# Tuning a nanobody against a DUF3368 domain

The target is a DUF3368 domain-containing protein from Methylococcales: MAKTDHLLIVADAGPLIHLDELSALDVLSDYAAVLVPNAVWLEVQQHRPQALLQINVKLIRQATPIVSDRVKAMAVLYTLHHGEREALELCLTHPLIC

The starting binder is a nanobody: QVQLQESGGGLVQAGGSLRLSCAASGSISGADVVGWYRQAPGKQRELVAHSYSDGTLKYADSVKGRFTISRDNAKNTVYLQMNSLKPEDTAVYYCNALFVDYYLHVSEYWGQGTQVTVSS

Here is the predicted structure of the unmutated complex.
């Protein structure tokens, strides 16, 4: 039988990069999955690709959602980068997760 | 719902090879992660290999270079090729699949396991 477990949505590459630099990325292993928006994934891949290969953390690359006009407007007002925009859209379309 | 069934385990001498198969009753092509775990008697279940839907492959350090995970979505099957087997590879091997649906619900499925025994 399938179980529903806690998952994490990561809005920025910094936490993944820094946790791996400290050899501490496995603190995220308690989550059933860690959802990584495509823009965040690409940024981690550019700066610390080895973080994406840590076996103890299920980092799942999420396809880029269609970003709503609401999120685009917020990105302009608050200077949000691509990863933050994608994470915000996922949270707005799936409020029970966030 | 997906049901997973492993096969291909058995007794093999050290240095030998085995290929494990995991047949799925439902489509495996939508799984975000498929993989293999193993558990020796009296020990905790440990990760062996994961195959991610984006093409990423991950291996435990103890099996890197010796084990290869692959999947055949047309046959709805996940494989673990195990080469250069050692007695410490002796364990029950479990197939696992994890799905994240559109509503971000996580579903995880396990097989019943297949025994691999590597003799000296």
């Amino acid at each position: 039988m399938a179980k529903t477990d806690h998952l994490l949505i990561v809005a920025d590459a910094g936490p993944l990069i820094h946790l791996d630099e400290l050899s501490a990325l496995d603190v995220l292993s308690d989550y059933a999955a860690v959802l990584v928006p495509n823009a965040v994934w690409l940024e981690v891949q550019q700066h610390r690709p080895q973080a994406l290969l840590q076996i103890n953390v299920k980092l799942i690359r999420q396809a880029t959602p269609i970003v709503s006009d609401r999120v685009k407007a917020m990105a302009v007002l608050y200077t949000l980068h691509h990863g933050e925009r994608e994470a915000l859209e996922l949270c707005l379309t799936h409020p029970l997760i966030c | 719902q997906v049901q997973l069934q492993e096969s291909g385990g058995g007794l093999v001498q050290a240095g030998g090879s085995l290929r494990l198969s995991c047949a799925a009753s439902g489509s495996i092509s939508g799984a975000d992660v498929v993989g293999w775990y193993r558990q020796a008697p009296g020990k905790q279940r440990e990760l062996v290999a994961h195959s991610y839907s984006d093409g990423t492959l991950k291996y435990a350090d103890s099996v890197k270079g010796r084990f290869t995970i692959s999947r055949d979505n047309a046959k709805n099957t996940v494989y673990l090729q195990m080469n250069s087997l050692k007695p410490e590879d002796t364990a029950v091997y479990y197939c696992n699949a994890l799905f994240v649906d559109y509503y971000l619900h996580v579903s995880e499925y396990w097989g019943q396991g297949t025994q691999v025994t590597v003799s000296s």

The site includes the target's strand residues Leu35 and Leu59 through Gln62, the loop around Ile55 and Lys58, and a nearby patch with Leu7, His94 and Ile97. All three of the nanobody's binding loops, the CDRs, reach it. Residues belong to the binder unless marked as the target's, and numbering is sequential along each chain, with no antibody scheme.

Every structure and outcome here is computed, and none comes from an experiment. Each design is compared with the parent sequence, meaning the best one so far.

1. What does Asp54Glu + Leu104Gln do? Asp54 in CDR2 rests against the target's Arg61, and Leu104 in CDR3 meets the target's Leu35, His94 and Ile97. Predicted binding is about the same, so the parent sequence stays. The longer Glu54 also reaches the target's Trp41, while polar Gln104 loses the target's Ile97. A gain and a loss may be cancelling out.

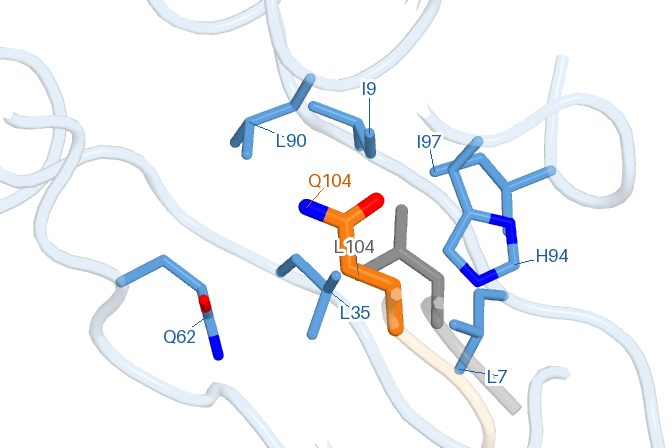
Leu104Gln near the target's Leu35, His94 and Ile97, with the old side chain gray, the new one orange and target residues blue. In every panel, a dashed line is a polar contact in that particular model; a bond that most other predictions lack is treated as absent in the text.

2. How about Asp54Tyr + Ser107Phe? Asp54 lies against the target's Arg61, while Ser107 in CDR3 has no steady partner. The modelled interface is no better or worse, and neither swap is kept. Tyr54 adds the target's Trp41 and Ile60, plus a hydrogen bond to the backbone of its Leu59. Phe107 finds the target's Ala2, but Val33 loses the target's Ile60. Extra contacts bring no clear benefit here.

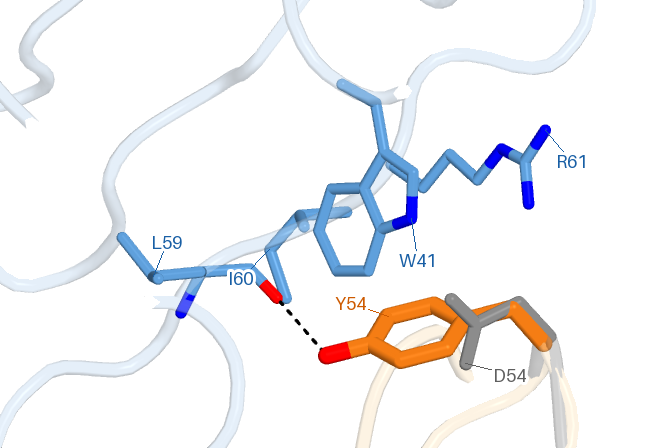
Asp54Tyr with the target's Trp41, Leu59, Ile60 and Arg61.

3. What comes of His50Ser + His105Lys? His50 in CDR2 touches the target's Lys58, and His105 in CDR3 makes no lasting contact. This design is expected to be a stronger binder and becomes the parent sequence. Neither new residue holds steadily to the target, so the contacts don't explain the gain. A small serine might leave the target's lysine more room.

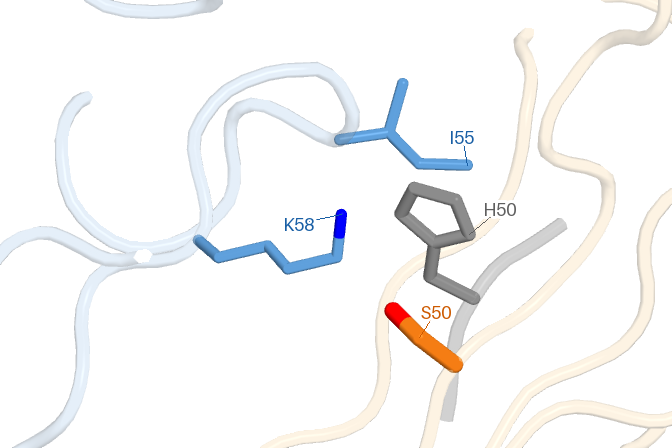
His50Ser with the target's Ile55 and Lys58.

4. Where does Tyr52Asp + Tyr59Ile + Leu104Ile lead? In CDR2, Tyr52 lies along the target's Lys58 and Leu59, and Tyr59 grazes its Ile55. Leu104 now sits against the target's Leu7 and Leu35. The combination is predicted to bind far more weakly, has no reliable bound structure, and is dropped. Aspartate could pair with a lysine, but it lacks tyrosine's broad face, which may matter more.

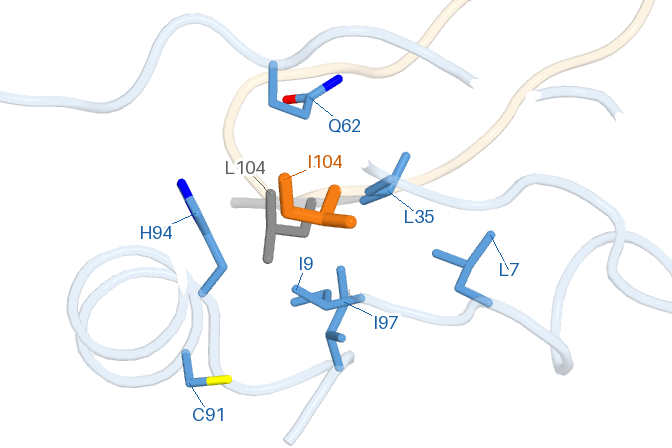
Leu104Ile among the target's Leu7, Leu35, His94 and Ile97.

5. What happens with Asp32Arg + Leu98Phe? Asp32 in CDR1 touches the target's Ile60, and Leu98 in CDR3 touches its Lys58. The modelled interface improves, and both swaps carry forward. Arg32 keeps its contact and adds hydrogen bonds to the target's Gln62 and Arg61 backbone. Phe98 spreads across the target's Ala32, Ala33, Lys58 and Ile60, although Val106 loses the target's Ala32. Arginine's reach and the ring's wider nonpolar surface could both contribute.

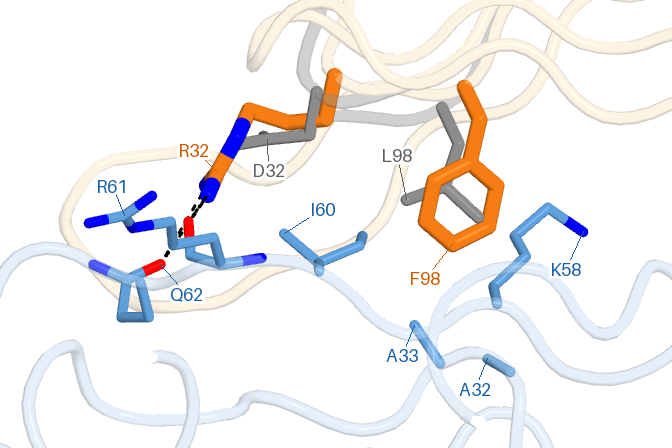
Leu98Phe + Asp32Arg with the target's Ala32, Ala33, Lys58, Ile60, Arg61 and Gln62.

6. How does Tyr59Leu + Val106Ile fare? Tyr59 only brushes the target's Ile55, while Val106 in CDR3 leans on its Leu7. The pair is computed to be strongly unfavorable and is discarded, with no dependable placement on the target. Both new side chains are hydrophobic and the old contacts are modest, so the size of the loss has no evident explanation.

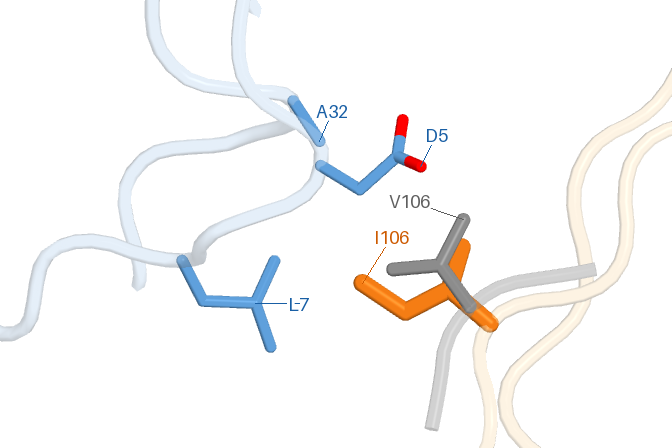
Val106Ile laid onto the earlier design's pose, near the target's Asp5, Leu7 and Ala32.

7. What is the effect of Val33Asn + Tyr52Arg + Leu104Tyr? Val33 in CDR1 meets the target's Ile60, Tyr52 now covers its Lys58 and Ile60, and Leu104 fits against its Leu35, His94 and Ile97. These swaps are predicted to impair binding severely and are not kept. No convincing complex emerges. Polar groups beside the target's Ile60, including a positive charge near its Lys58, are plausible causes, as is extra bulk at 104.

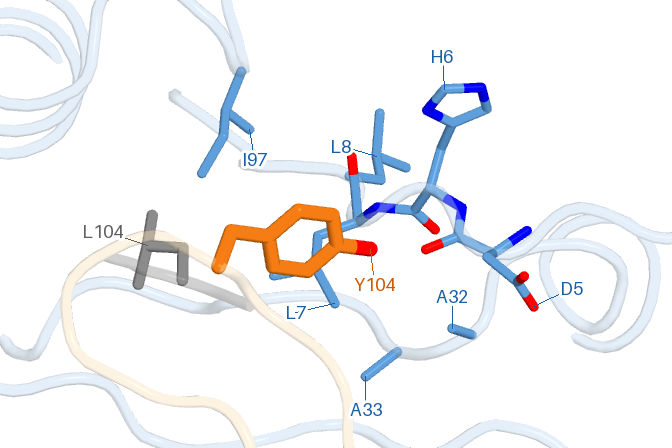
Leu104Tyr laid onto the earlier design's pose, near the target's Leu7, Ala32, Ala33 and Ile97.

8. What about Leu57Ala + Phe98Tyr? Leu57 in CDR2 skims the target's Leu53, and Phe98 sits against its Ala32, Ala33, Lys58 and Ile60. The design is expected to be a much weaker binder, with an uncertain binding position, so the parent sequence stands. Tyrosine adds only a hydroxyl, but that group may lack room or a partner on this largely nonpolar patch. Trimming Leu57 could also matter.

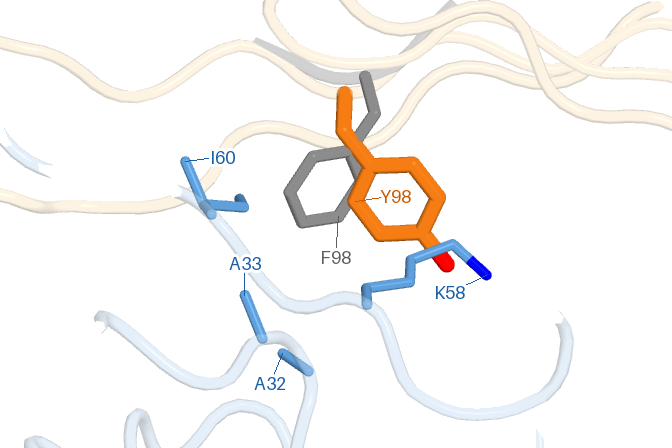
Phe98Tyr with the target's Ala32, Ala33, Lys58 and Ile60.

9. What does Thr56Val + Phe98Glu bring? Thr56 in CDR2 lightly touches the target's Trp41, Leu52 and Leu53, while Phe98 covers the patch beside its Lys58. The modelled interface deteriorates sharply, leaving no trustworthy arrangement, and the swaps are set aside. Glutamate would complement the target's lysine, but burying a charge against alanines and an isoleucine probably costs more than that pairing returns.

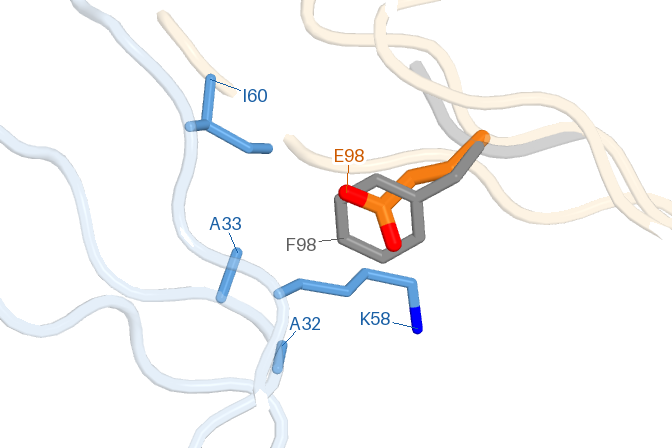
Phe98Glu laid onto the earlier design's pose, by the target's Ala32, Ala33, Lys58 and Ile60.

10. How does Tyr52Thr + Leu104Tyr compare? Tyr52 spans the target's Lys58 and Ile60, and Leu104 contacts its Leu35, His94 and Ile97. This design is predicted to bind much more weakly and goes no further. Its position on the target is unresolved. Threonine may be too short to replace the ring, though Leu104Tyr is shared with design 7 and could be responsible too.

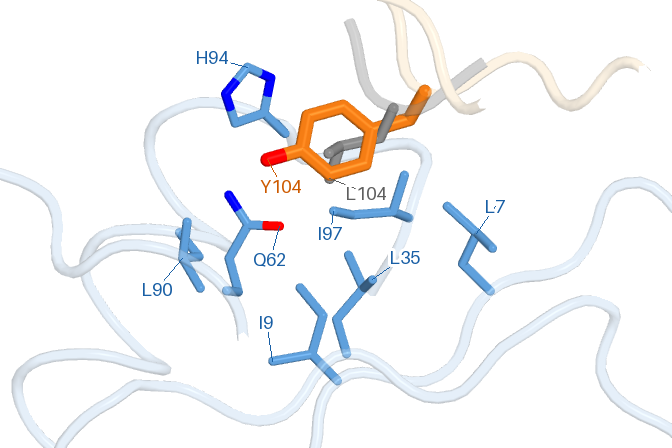
Leu104Tyr among the target's Leu35, His94 and Ile97.

11. What follows from Phe98Asn + Leu104Phe? Both are in CDR3, with Phe98 on the patch by the target's Ala33 and Ile60, and Leu104 on the one by its Leu35 and Ile97. The exchange is computed to be highly unfavorable, yields no credible complex, and is left behind. Small, polar asparagine likely covers the first patch poorly, and a ring at 104 may not make up for it.

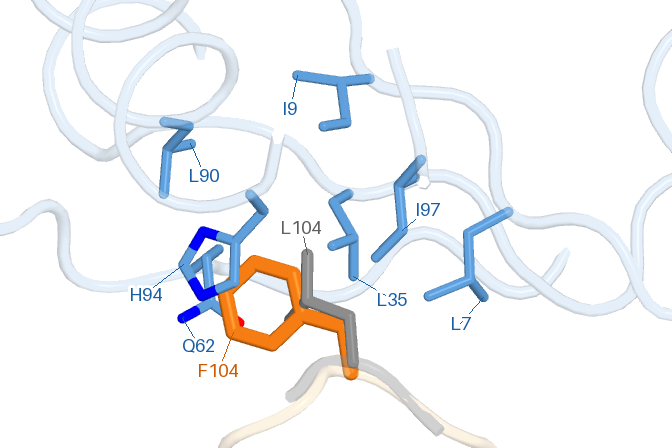
Leu104Phe laid onto the earlier design's pose, near the target's Leu35, His94 and Ile97.

12. What do we get from Thr56Trp + Lys58Trp + Tyr103Leu? The binder's Lys58, in CDR2, runs along the target's Leu53, Gln54 and Ile55 and hydrogen-bonds to the backbone of its Gln54 and Val57. Thr56 grazes the target's Trp41, Leu52 and Leu53, and Tyr103 in CDR3 its His94. Predicted binding is far weaker, with no settled docking, so nothing carries forward. Tryptophan probably cannot reproduce the backbone bonds of lysine's slender, charged tip.

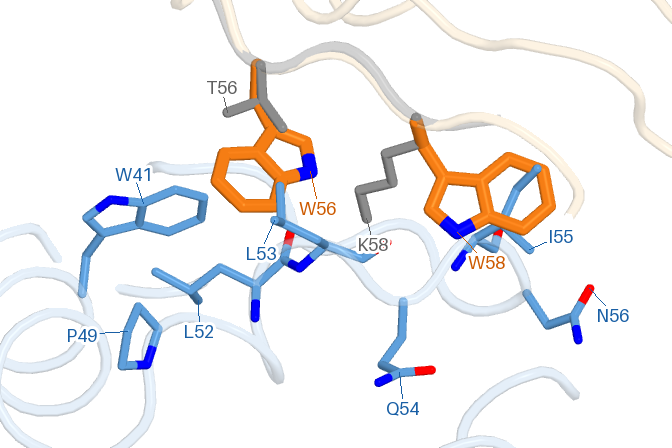
Lys58Trp + Thr56Trp laid onto the earlier design's pose, near the target's Trp41, Leu52, Leu53, Gln54 and Ile55.

13. How does Tyr52His + Tyr102Thr turn out? Tyr52 rests on the target's Lys58 and Ile60, while Tyr102 in CDR3 hydrogen-bonds through its backbone to the target's His94. A much weaker binder is expected, its placement is in doubt, and the parent sequence stays. Histidine's smaller, more polar ring may cover too little. Threonine could in principle keep the backbone bond, but might reshape the loop.

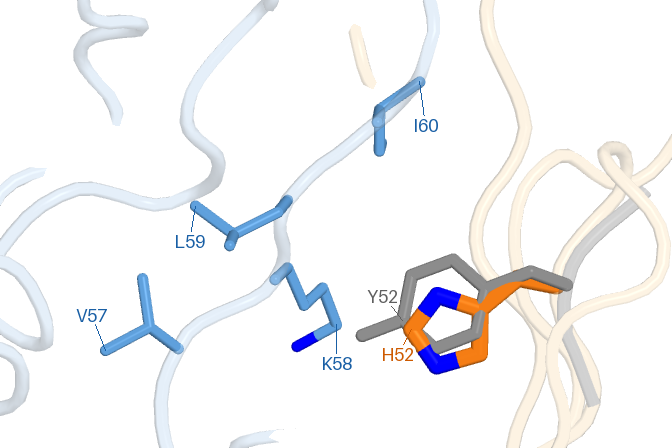
Tyr52His laid onto the earlier design's pose, beside the target's Val57, Lys58, Leu59 and Ile60.

14. What results from Leu57Asn + Lys58Gly + Phe98Arg? Leu57 brushes the target's Leu53, the binder's Lys58 bonds to the target's loop backbone, and Phe98 lies beside the target's Lys58 and Ile60. The trio is predicted to impair binding greatly and is dropped without a reliable bound structure. Glycine has no side chain to make those bonds, and arginine would bring like charges together. Either could be enough.

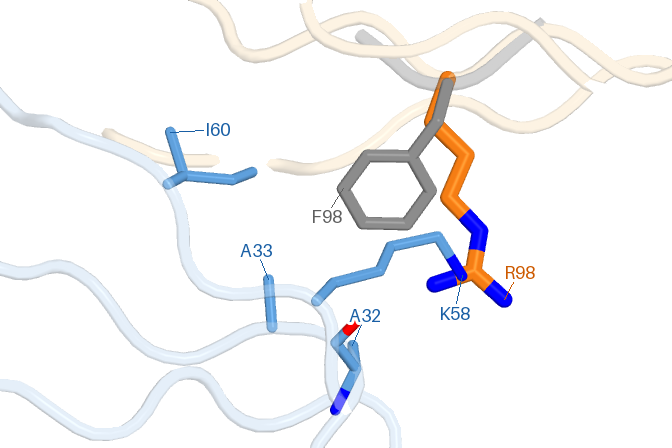
Phe98Arg laid onto the earlier design's pose, near the target's Ala32, Ala33, Lys58 and Ile60.

15. What changes with Ser53Asp + Tyr59Ala + Asn96Asp? Ser53 in CDR2 and Asn96 in CDR3 have no steady target contact, and Tyr59 skims the target's Ile55. The design is predicted to bind more tightly and becomes the parent sequence. Ala59 keeps the faint touch and neither aspartate gains a partner, so the contacts offer no explanation. Added negative charge might suit a site bearing the target's Lys58 and Arg61.

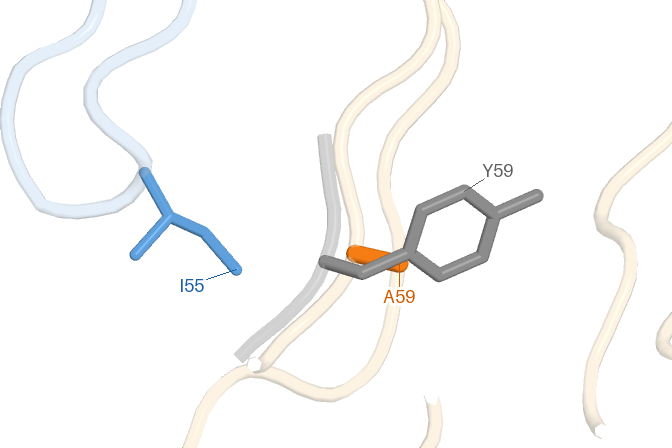
Tyr59Ala beside the target's Ile55.

16. What does Ala59Val + Val106Ile do to this parent sequence? Ala59 just reaches the target's Ile55, and Val106 meets its Leu7. The modelled interface is essentially unchanged, and the swaps are not adopted. Both new residues keep the same partners. Isoleucine evidently can fit at 106, which casts suspicion on Leu59 in design 6, although the parent sequence there was different.

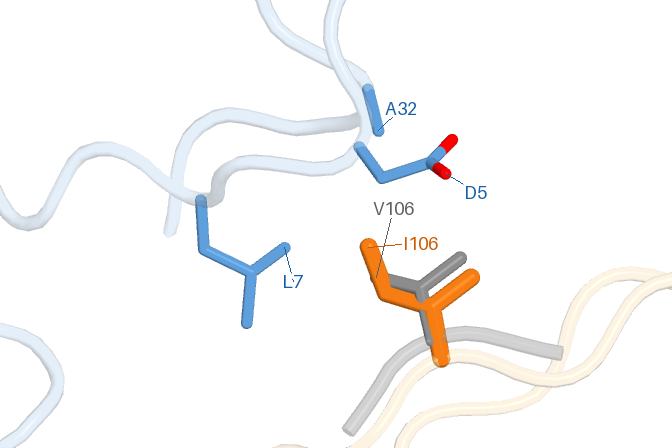
Val106Ile with the target's Asp5, Leu7 and Ala32.

17. How does Arg32Gly + Leu57Phe + Phe98Trp perform? Arg32 touches the target's Ile60 and bonds to its Arg61 and Gln62. Leu57 grazes the target's Leu53, and Phe98 covers its Ala32, Ala33, Lys58 and Ile60. The set is computed to be very unfavorable, gives no dependable complex, and is discarded. Glycine gives up arginine's side-chain bonds, and tryptophan may be too large for the space at 98.

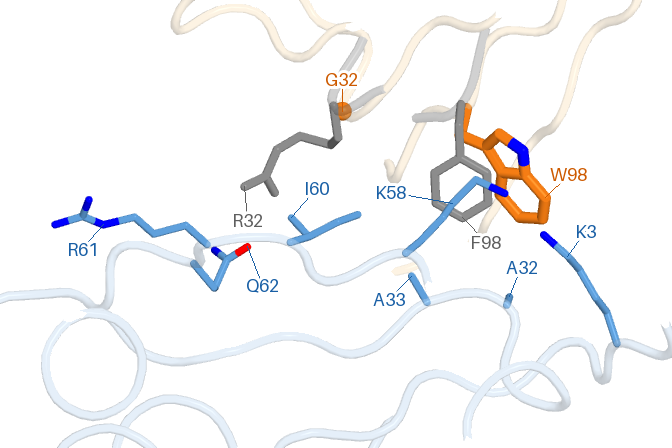
Phe98Trp + Arg32Gly laid onto the earlier design's pose, near the target's Ala33, Lys58, Ile60, Arg61 and Gln62.

18. What is the result of Tyr52Val + Val106Leu? Tyr52 lies across the target's Lys58 and Ile60, and Val106 against its Leu7. The modelled interface deteriorates badly, so the parent sequence stays. Val52 loses both partners and only brushes the target's Leu59, while Val33 picks up the target's Lys58. Leu106 keeps the target's Leu7 and adds its Asp5. The missing tyrosine ring is the likelier cause.

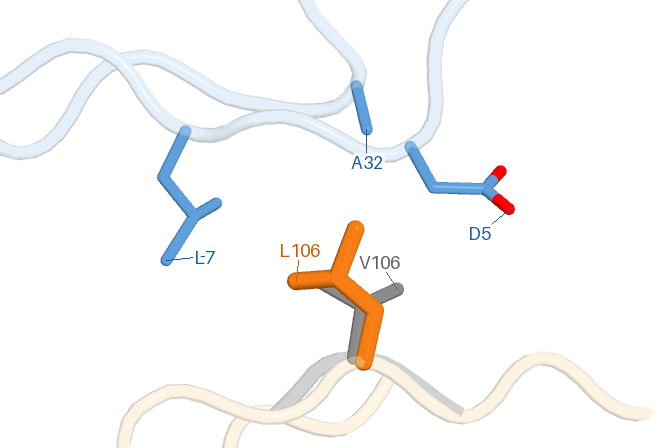
Val106Leu with the target's Asp5, Leu7 and Ala32.

The best overall is design 15, carrying Asp32Arg + His50Ser + Ser53Asp + Tyr59Ala + Asn96Asp + Leu98Phe + His105Lys. It is predicted to bind far more tightly than the start, with moderate confidence in the modelled interface.

Its sequence is: QVQLQESGGGLVQAGGSLRLSCAASGSISGARVVGWYRQAPGKQRELVASSYDDGTLKAADSVKGRFTISRDNAKNTVYLQMNSLKPEDTAVYYCDAFFVDYYLKVSEYWGQGTQVTVSS

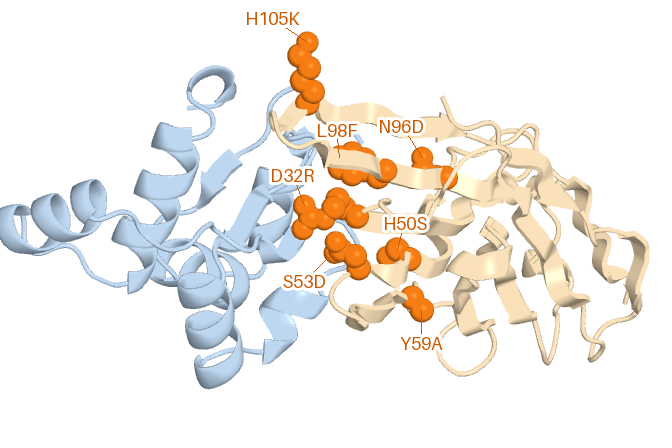
The final complex, with the target pale blue, the binder pale orange and side chains that differ from the start as orange spheres.

So what does this target want? The predictions favor tyrosine at 52 and phenylalanine at 98, covering the target's Lys58 and Ile60. They also favor a long hydrogen-bond donor, arginine, at 32 for the target's Arg61 backbone and Gln62, and lysine at binder position 58 for the target's loop backbone. Nonpolar Val33, framework Leu47, Leu104 and Val106 support these anchors, along with Asp54 and the backbone of Tyr102.

There appears to be some freedom at 54, for glutamine at 104, for isoleucine at 106, and for alanine or valine at 59. The predictions argue against replacing Tyr52 or the binder's Lys58, and against polar, charged or larger residues in place of Phe98. Rings at 104 and leucine or isoleucine at 59 are also suspect. Every design changes several residues at once, so these preferences are inferences, best supported at 52 and 98, where many different replacements accompany large predicted losses.